Designing an antibody Fv against a FeoA-like domain

The target is a ferrous iron transporter FeoA-like domain-containing protein: MEQSILSELAVKGDCKVLKIAGDRAIKKRLLEMGFVKGTEIYVEKVAPLGDPMELVLKGYHLSLRRDEAKHVFIEKL

The starting heavy chain (HC) and light chain (LC), each numbered sequentially: VH: QVQLVQSGAEVKKPGASVKVSCKASGYTFTINVINWVRQAPGQGLEWMGWIYLKLGQTNYAQKVQGRVTMTADTSTSTAYMDLRSLRSDDTAVYYCARNELDEDTYILISMHVWGQGTTVTVSS VL: DIVMTQTPLSLSVTPGQPASISCKSSQSLLTRFGENLLYWYLQKPGQPPQLLIYEASNRASGVPDRFSGSGSGTDFTLKISRVEAEDVGIYYCMQDSPGPPTFGQGTKVEIK

Predicted complex (target, then binder):
Amino acid sequence: MEQSILSELAVKGDCKVLKIAGDRAIKKRLLEMGFVKGTEIYVEKVAPLGDPMELVLKGYHLSLRRDEAKHVFIEKL
Amino acid sequence: QVQLVQSGAEVKKPGASVKVSCKASGYTFTINVINWVRQAPGQGLEWMGWIYLKLGQTNYAQKVQGRVTMTADTSTSTAYMDLRSLRSDDTAVYYCARNELDEDTYILISMHVWGQGTTVTVSS
Amino acid sequence: DIVMTQTPLSLSVTPGQPASISCKSSQSLLTRFGENLLYWYLQKPGQPPQLLIYEASNRASGVPDRFSGSGSGTDFTLKISRVEAEDVGIYYCMQDSPGPPTFGQGTKVEIK
Repeated sequence: MEQSILSELAVKGDCKVLKIAGDRAIKKRLLEMGFVKGTEIYVEKVAPLGDPMELVLKGYHLSLRRDEAKHVFIEKL
Repeated sequence: QVQLVQSGAEVKKPGASVKVSCKASGYTFTINVINWVRQAPGQGLEWMGWIYLKLGQTNYAQKVQGRVTMTADTSTSTAYMDLRSLRSDDTAVYYCARNELDEDTYILISMHVWGQGTTVTVSS
Repeated sequence: DIVMTQTPLSLSVTPGQPASISCKSSQSLLTRFGENLLYWYLQKPGQPPQLLIYEASNRASGVPDRFSGSGSGTDFTLKISRVEAEDVGIYYCMQDSPGPPTFGQGTKVEIK
């Protein structure tokens, strides 16, 4: 299983959350956004300037900047 | 001190449905994942799925996909597991198990707190 | 799904003697970030499972220090340095990868 970080996942890529990292504030934000272990994420697109990433989590859309996404550890599907 | 209190025992016929509740007490946390795990008589533990209470996200075991629905009512801190089209081999004790989140480090410990279990018997 | 295999399936122990339970996974549970996604639970007679060890080697709060977990990758061990009567029950290992969590088949520990 290939383990990586979300900020490096290609557009149209699929993954599952392995864990989150960063300080307490970043972890709290990411958990509140739905980045819990086992959650499936799909990278729908990236905004025209290359940031943020546009994600789909369990049927809803979420924008996440790469400097936050680097704290989401993943397993590629 | 978090406790999980489940609904009482159920006896069902094949083809019926059952809905088990799991109420958290002492809960002060908004980020909460509830797992459902069952144990057939004399058998081991089988994971059925989880629900993330805050957003209602679910993940189901393949074996029960299509027959199970997990829901939550965050206002009452209660999770529900609805299992449909019951078969005799669904006879089991059904547990809810909550992940523990350390509020200081936000490290997650899976299936730390368990409910008392709900016996579901499916017989003709 | 990751298959978890426990040995032995049953263990009869004289009080005060050590016990050792093995758990093997069909895939490595060691992440590239240094964590082993392996848990140990005890289910005492008539009770729900209770957590003993998380991430292979960390004792959960309130668990006596006679319980220890070790191992990495695919091979893990739970040791009880001196078995007491209250340790009777069925011990399960569990893997907690992002896929479906799976349990070993259980090891029944009895006092003889």

All structures and outcomes here are computed predictions, untested by experiment.

Variant 1. The starting design is the first reference. HC Tyr52 hydrogen-bonds to the backbone of target Leu31 and rests on Gly34 and Val36; HC Tyr106 lies against target Arg24, Lys27, Lys28 and Leu31. What happens with asparagine in place of Tyr52 and tryptophan in place of Tyr106? Prediction: The pair is strongly deleterious. No reliable binding arrangement emerges, and either change could be responsible.

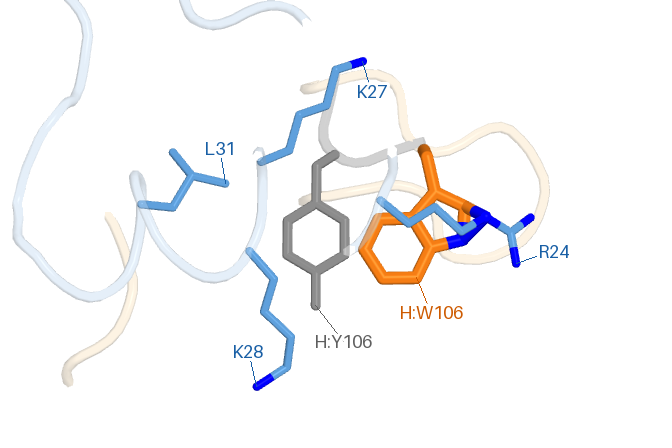
Tryptophan in place of HC Tyr106 near target Arg24, Lys27, Lys28 and Leu31, with the old side chain gray, the new orange and the target blue. These views use one predicted model apiece and draw its polar contacts as dashes; the text goes by what most predictions agree on, which may be fewer bonds.

Variant 2. LC Glu35 forms a salt bridge with target Lys19, and LC Pro98 nestles against target Lys16, Val17, Leu18 and Glu75. How do alanine in place of Glu35 and phenylalanine in place of Pro98 fare? Prediction: Affinity falls sharply, and the complex cannot be placed confidently. The lost charge pair, the added bulk or both may be responsible.

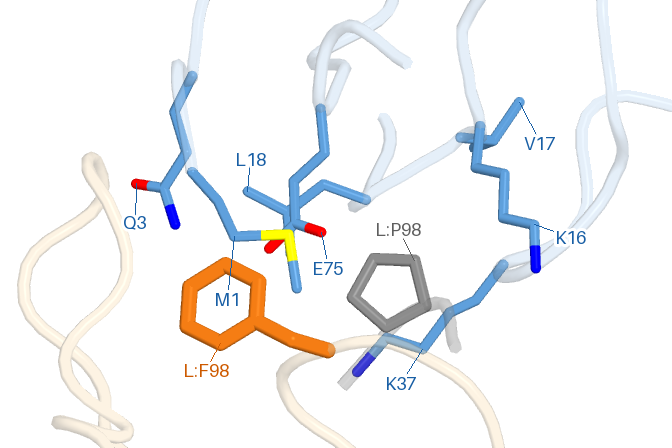
Phenylalanine in place of LC Pro98, near target Lys16, Val17, Leu18 and Glu75.

Variant 3. HC Gln57 touches target Lys58, while LC Asp96 holds target Lys37 through a salt bridge and a backbone hydrogen bond. What about methionine in place of Gln57 with serine in place of Asp96? Prediction: Together they greatly diminish binding, leaving no dependable pose. Removing the acid is a plausible cause, though neither change is isolated.

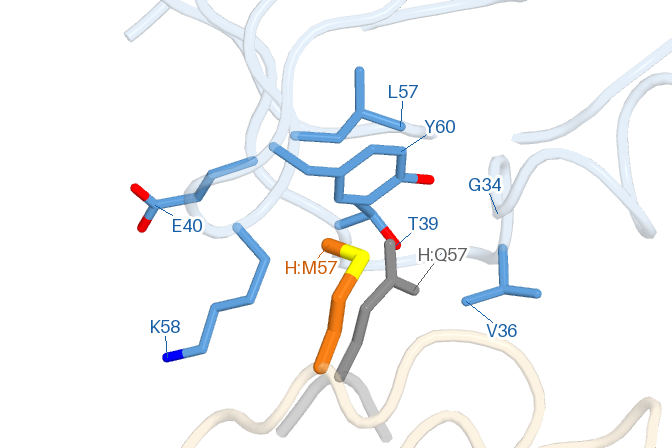
Methionine in place of HC Gln57, near target Gly34, Val36 and Lys58.

Variant 4. HC Asn59 only grazes target Gly38. What does serine in place of Asn59 do? Prediction: It is expected to hurt badly, and the binding arrangement becomes uncertain. So faint a contact does not explain the loss.

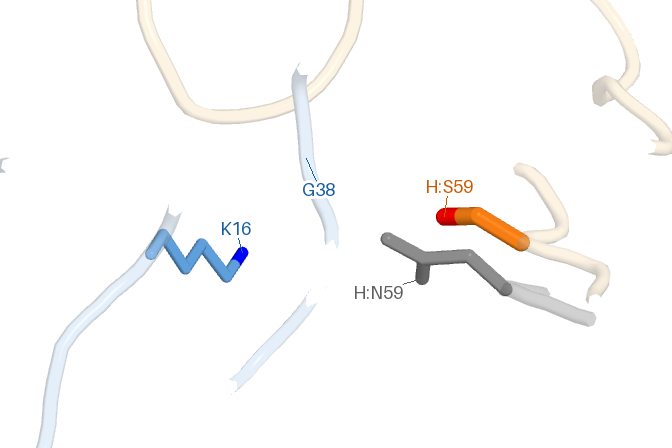
Serine in place of HC Asn59, near target Lys16 and Gly38.

Variant 5. The backbone of HC Thr105 hydrogen-bonds to target Lys27, and LC Arg32 packs against and hydrogen-bonds to target Gln3. What follows from serine in place of Thr105 and isoleucine in place of Arg32? Prediction: Affinity rises, and this variant becomes the reference. Ile32 keeps the packing and its own backbone hydrogen bond to Gln3, Ser105 only brushes Lys27, and HC Leu101 leaves target Leu31. These thinner contacts do not explain the gain, and neither change can be credited alone.

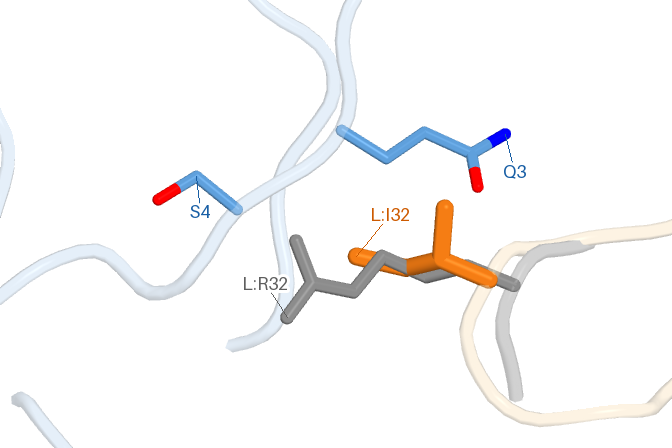
Isoleucine in place of LC Arg32, near target Gln3 and Ser4.

Variant 6. LC Pro98 still sits against target Lys16, Val17, Leu18 and Glu75. What is the effect of glutamate in place of Pro98? Prediction: Affinity is far lower, with no trustworthy pose. Glutamate might seem a partner for Lys16, but it approaches the like-charged Glu75 and gives up a ring that probably shapes the loop.

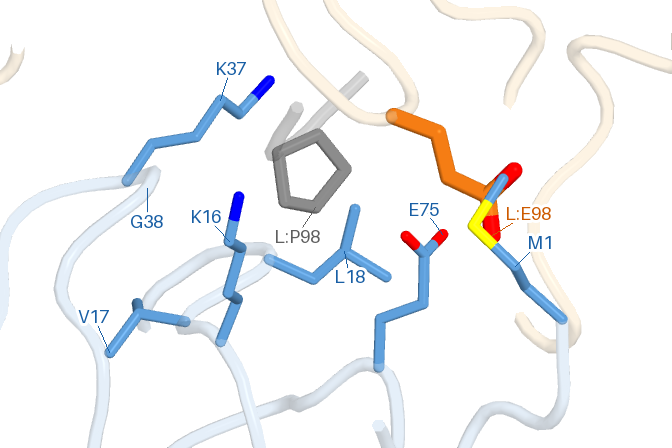
Glutamate in place of LC Pro98, near target Lys16, Val17, Leu18 and Glu75.

Variant 7. HC Ile107 skims target Lys27, and LC Thr31 rests on target Leu18. How do tyrosine in place of Ile107 and alanine in place of Thr31 compare? Prediction: The pair is neutral, and the reference stays. Tyr107 finds no lasting contact, Ala31 lightly touches target Gln3 and Leu18, and LC Ile32 gains target Phe73. Small losses and gains may cancel.

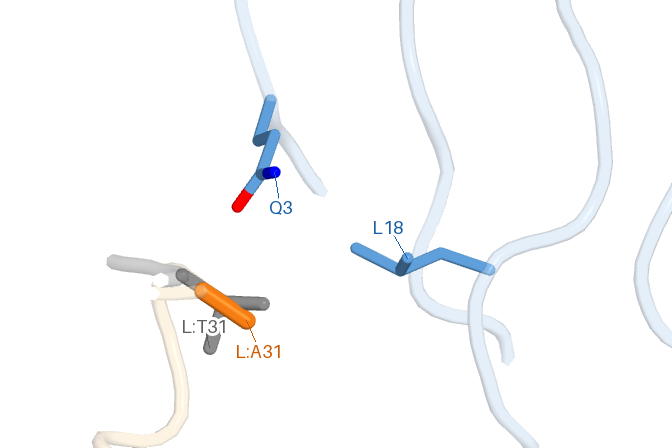
Alanine in place of LC Thr31, near target Gln3 and Leu18.

Variant 8. HC Tyr106 now leans on target Arg24 and Lys27, and LC Pro98 on target Lys16, Val17, Leu18 and Glu75. What comes of glutamine in place of both Tyr106 and Pro98? Prediction: Affinity drops steeply, and no convincing complex forms. Each change trades a ring for a flexible polar chain, and their effects cannot be separated.

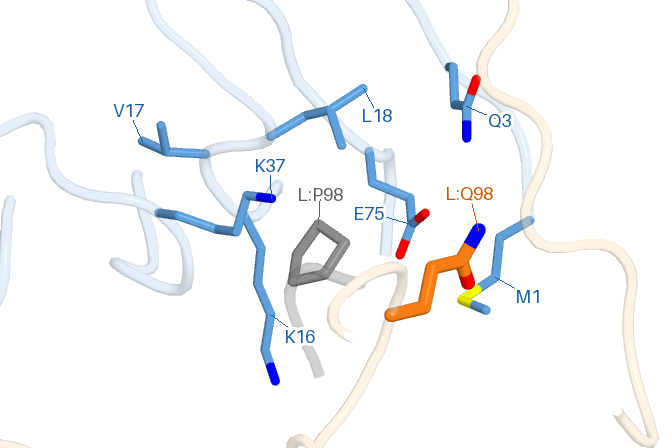
Glutamine in place of LC Pro98, near target Lys16, Val17, Leu18 and Glu75.

Variant 9. HC Tyr52 contacts target Leu31, Gly34 and Val36, and HC Asn59 grazes target Gly38. What about tryptophan in place of Tyr52 with serine in place of Asn59? Prediction: The combination is highly deleterious, and its pose is unresolved. Ser59 alone did as much in variant 4, so this says little about tryptophan.

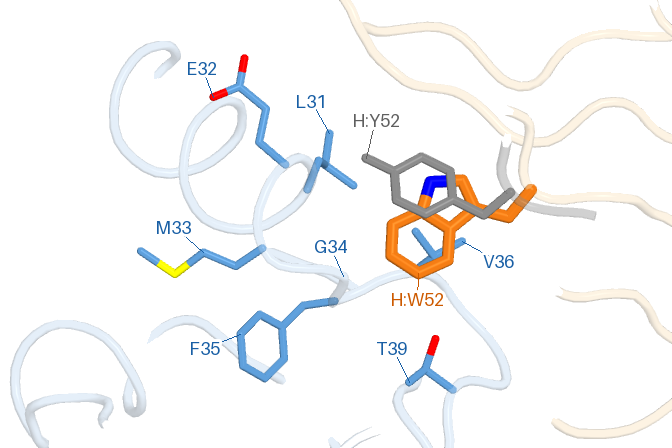
Tryptophan in place of HC Tyr52, near target Leu31, Gly34 and Val36.

Variant 10. LC Pro98 meets both nonpolar target residues, Val17 and Leu18, and charged ones, Lys16 and Glu75. How does isoleucine in place of Pro98 fare? Prediction: It severely diminishes binding, giving no reliable pose. Since nonpolar and acidic replacements each fare badly alone, proline's compact shape and backbone constraint probably matter most.

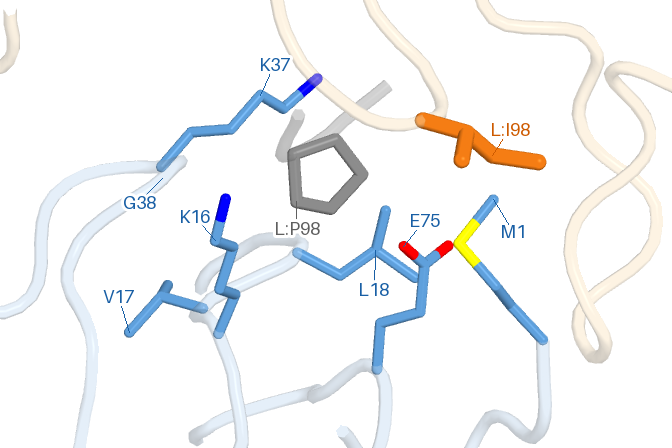
Isoleucine in place of LC Pro98, near target Lys16, Val17, Leu18 and Glu75.

Variant 11. HC Glu103 makes only glancing contact with target Arg24 in the reference. What does glutamine in place of Glu103 do? Prediction: Affinity is essentially unchanged, and the change is not kept. Gln103 hydrogen-bonds to Arg24 through its backbone, suggesting that the charge is dispensable here.

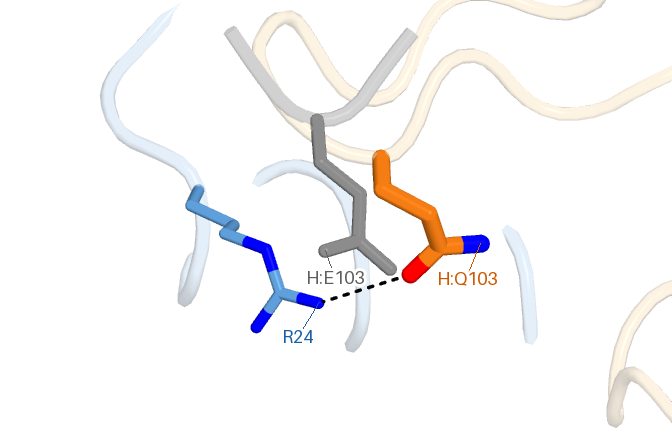
Glutamine in place of HC Glu103, near target Arg24.

Variant 12. HC Tyr52 bonds to the backbone of target Leu31 and covers Gly34 and Val36. What happens with valine in place of Tyr52? Prediction: Affinity falls. Valine retains only the Val36 contact, apparently lacking both the reach to cover Gly34 and a hydroxyl for the hydrogen bond.

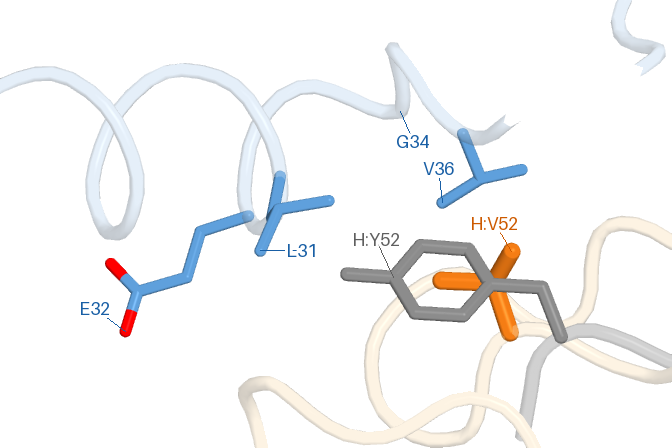
Valine in place of HC Tyr52, near target Leu31, Gly34 and Val36.

Variant 13. LC Phe33 lies against target Leu18 and Phe73. What follows from leucine in place of Phe33? Prediction: The change boosts binding and joins the reference. Leu33 keeps Phe73 and exchanges Leu18 for target Lys19, while LC Ile32 gains target Ser4 and Phe73. The smaller nonpolar side chain may let the loop settle closer to these strands.

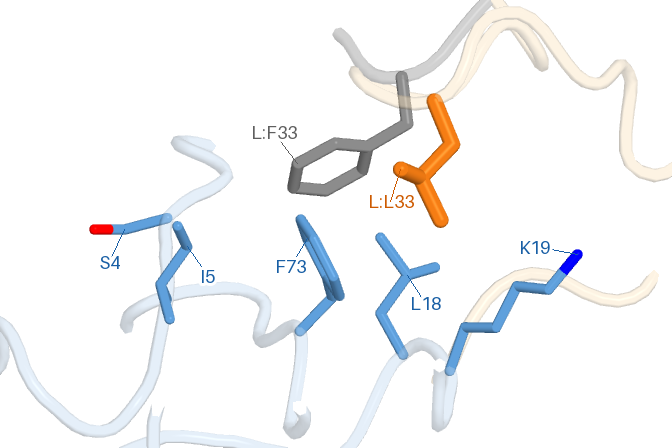
Leucine in place of LC Phe33, near target Leu18, Lys19 and Phe73.

Variant 14. LC Thr31 packs against target Leu18. What is the effect of arginine in place of Thr31? Prediction: Affinity is much lower, and the pose is in doubt. Alanine was tolerated in variant 7, so a long, charged side chain probably fits poorly beside this leucine.

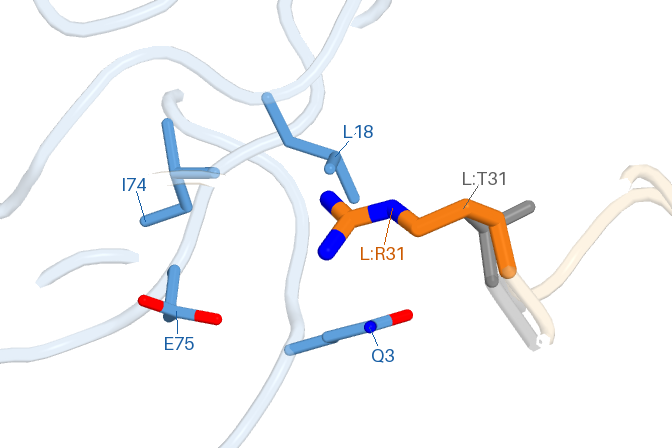
Arginine in place of LC Thr31, near target Gln3, Leu18 and Glu75.

Variant 15. LC Ile32 touches target Gln3, Ser4 and Phe73, with a backbone hydrogen bond to Gln3. How does glutamine in place of Ile32 compare? Prediction: It is neutral, so isoleucine stays. Gln32 keeps the Gln3 and Phe73 contacts and hydrogen-bonds to the Ser4 backbone. HC Glu103 gains a salt bridge to target Arg24, and the LC Leu30 backbone bonds to Gln3. Polar contacts seem to serve about as well as nonpolar ones here.

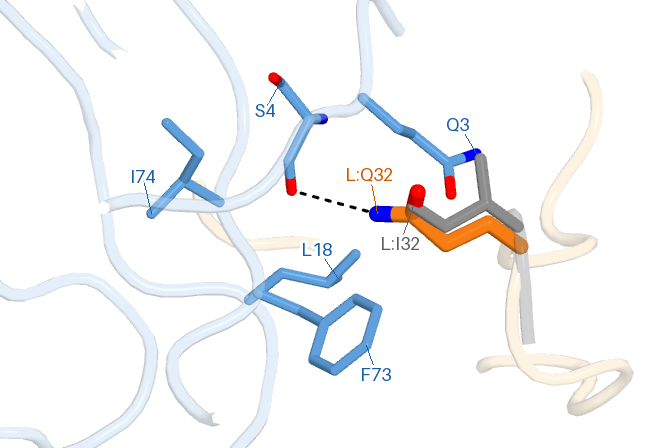
Glutamine in place of LC Ile32, near target Gln3, Ser4 and Phe73.

Variant 16. With LC Ile32 still on target Gln3, Ser4 and Phe73, what does alanine in place of Ile32 do? Prediction: Affinity holds steady, and the reference stands. Ala32 retains only the backbone bond to Gln3. The HC Glu103 and LC Leu30 contacts of variant 15 reappear, HC Tyr106 gains target Leu31, and HC Leu55 loses target Tyr60. Position 32 may contribute mainly through its backbone.

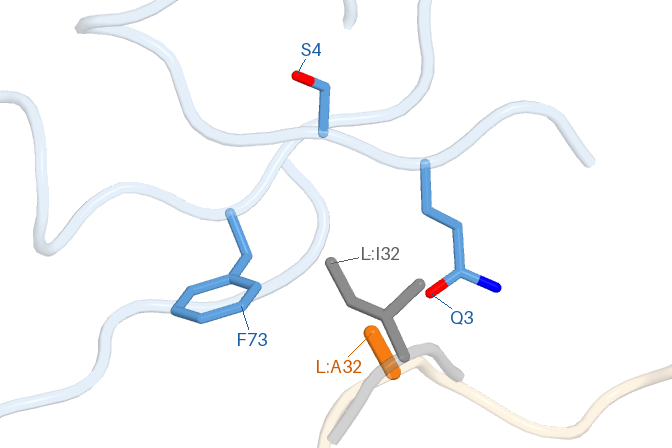
Alanine in place of LC Ile32, near target Gln3, Ser4 and Phe73.

Variant 17. HC Val33 and HC Tyr52 both touch target Val36, the tyrosine also reaching Leu31 and Gly34. What comes of leucine in place of Val33 with valine in place of Tyr52? Prediction: The pair is expected to hurt greatly. Leu33 keeps Val36, Val52 scarcely reaches it, and LC Pro98 loses target Val17. Val52 alone cost less against an earlier reference, so the larger leucine may add to the harm.

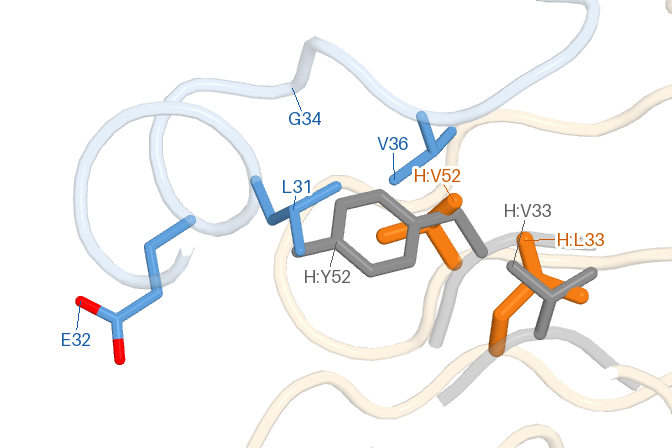
Leucine in place of HC Val33 and valine in place of HC Tyr52, near target Leu31, Gly34 and Val36.

Variant 18. HC Gln57 now hovers loosely by target Gly34, Val36, Thr39, Leu57, Lys58 and Tyr60. What happens with leucine in place of Gln57? Prediction: The change is beneficial and is kept. HC Leu57 settles on target Gly34 and Lys58, HC Trp50 gains target Thr39, HC Tyr106 gains target Leu31, and HC Leu55 loses target Tyr60. Leucine probably suits the exposed glycine surface and the lysine's hydrocarbon stem.

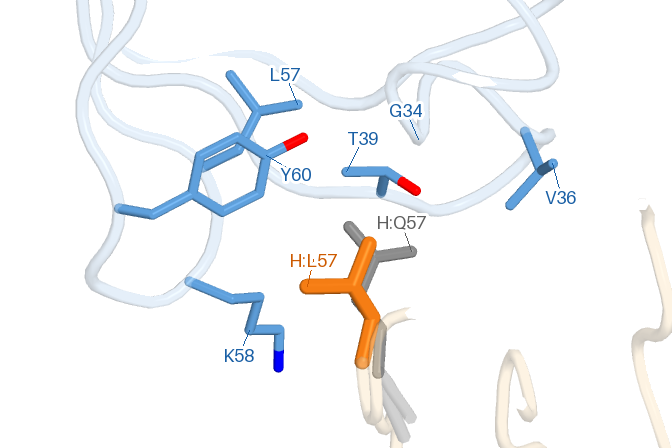
Leucine in place of HC Gln57, near target Gly34, Val36 and Lys58.

Variant 18 is the best design overall, carrying HC Leu57, HC Ser105, LC Ile32 and LC Leu33. Its interface is confidently modelled, and its predicted affinity is far higher than at the start: VH: QVQLVQSGAEVKKPGASVKVSCKASGYTFTINVINWVRQAPGQGLEWMGWIYLKLGLTNYAQKVQGRVTMTADTSTSTAYMDLRSLRSDDTAVYYCARNELDEDSYILISMHVWGQGTTVTVSS VL: DIVMTQTPLSLSVTPGQPASISCKSSQSLLTILGENLLYWYLQKPGQPPQLLIYEASNRASGVPDRFSGSGSGTDFTLKISRVEAEDVGIYYCMQDSPGPPTFGQGTKVEIK

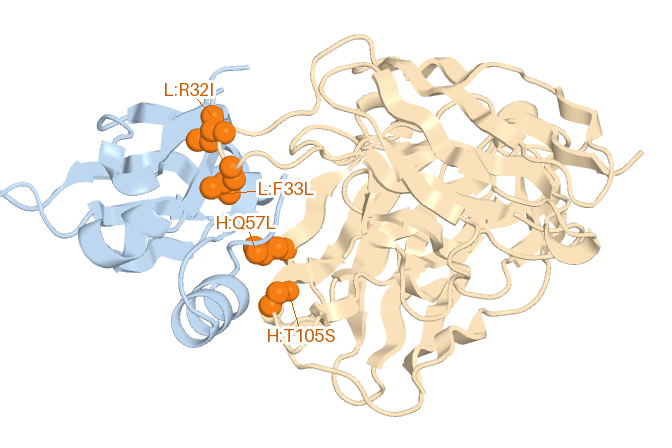
The final complex, with the target pale blue, the binder pale orange and the changed side chains as orange spheres.

The predictions favor largely nonpolar coverage from target Leu31 to Gly38: tyrosine at HC 52 for packing and a hydrogen bond, leucine at HC 57, and the retained HC Val33 and Trp50. HC Tyr106 covers the target helix from Arg24 to Leu31, while LC Glu35 and Asp96 pair with target Lys19 and Lys37, although these three were never changed alone.

Along the target's strands, the predictions favor proline at LC 98, leucine over phenylalanine at LC 33 and a small residue at LC 31. LC 32 accepts isoleucine, glutamine or alanine, and HC 103 either glutamate or glutamine. They argue against replacing LC Pro98, shrinking HC Tyr52, or placing arginine at LC 31 or serine at HC 59.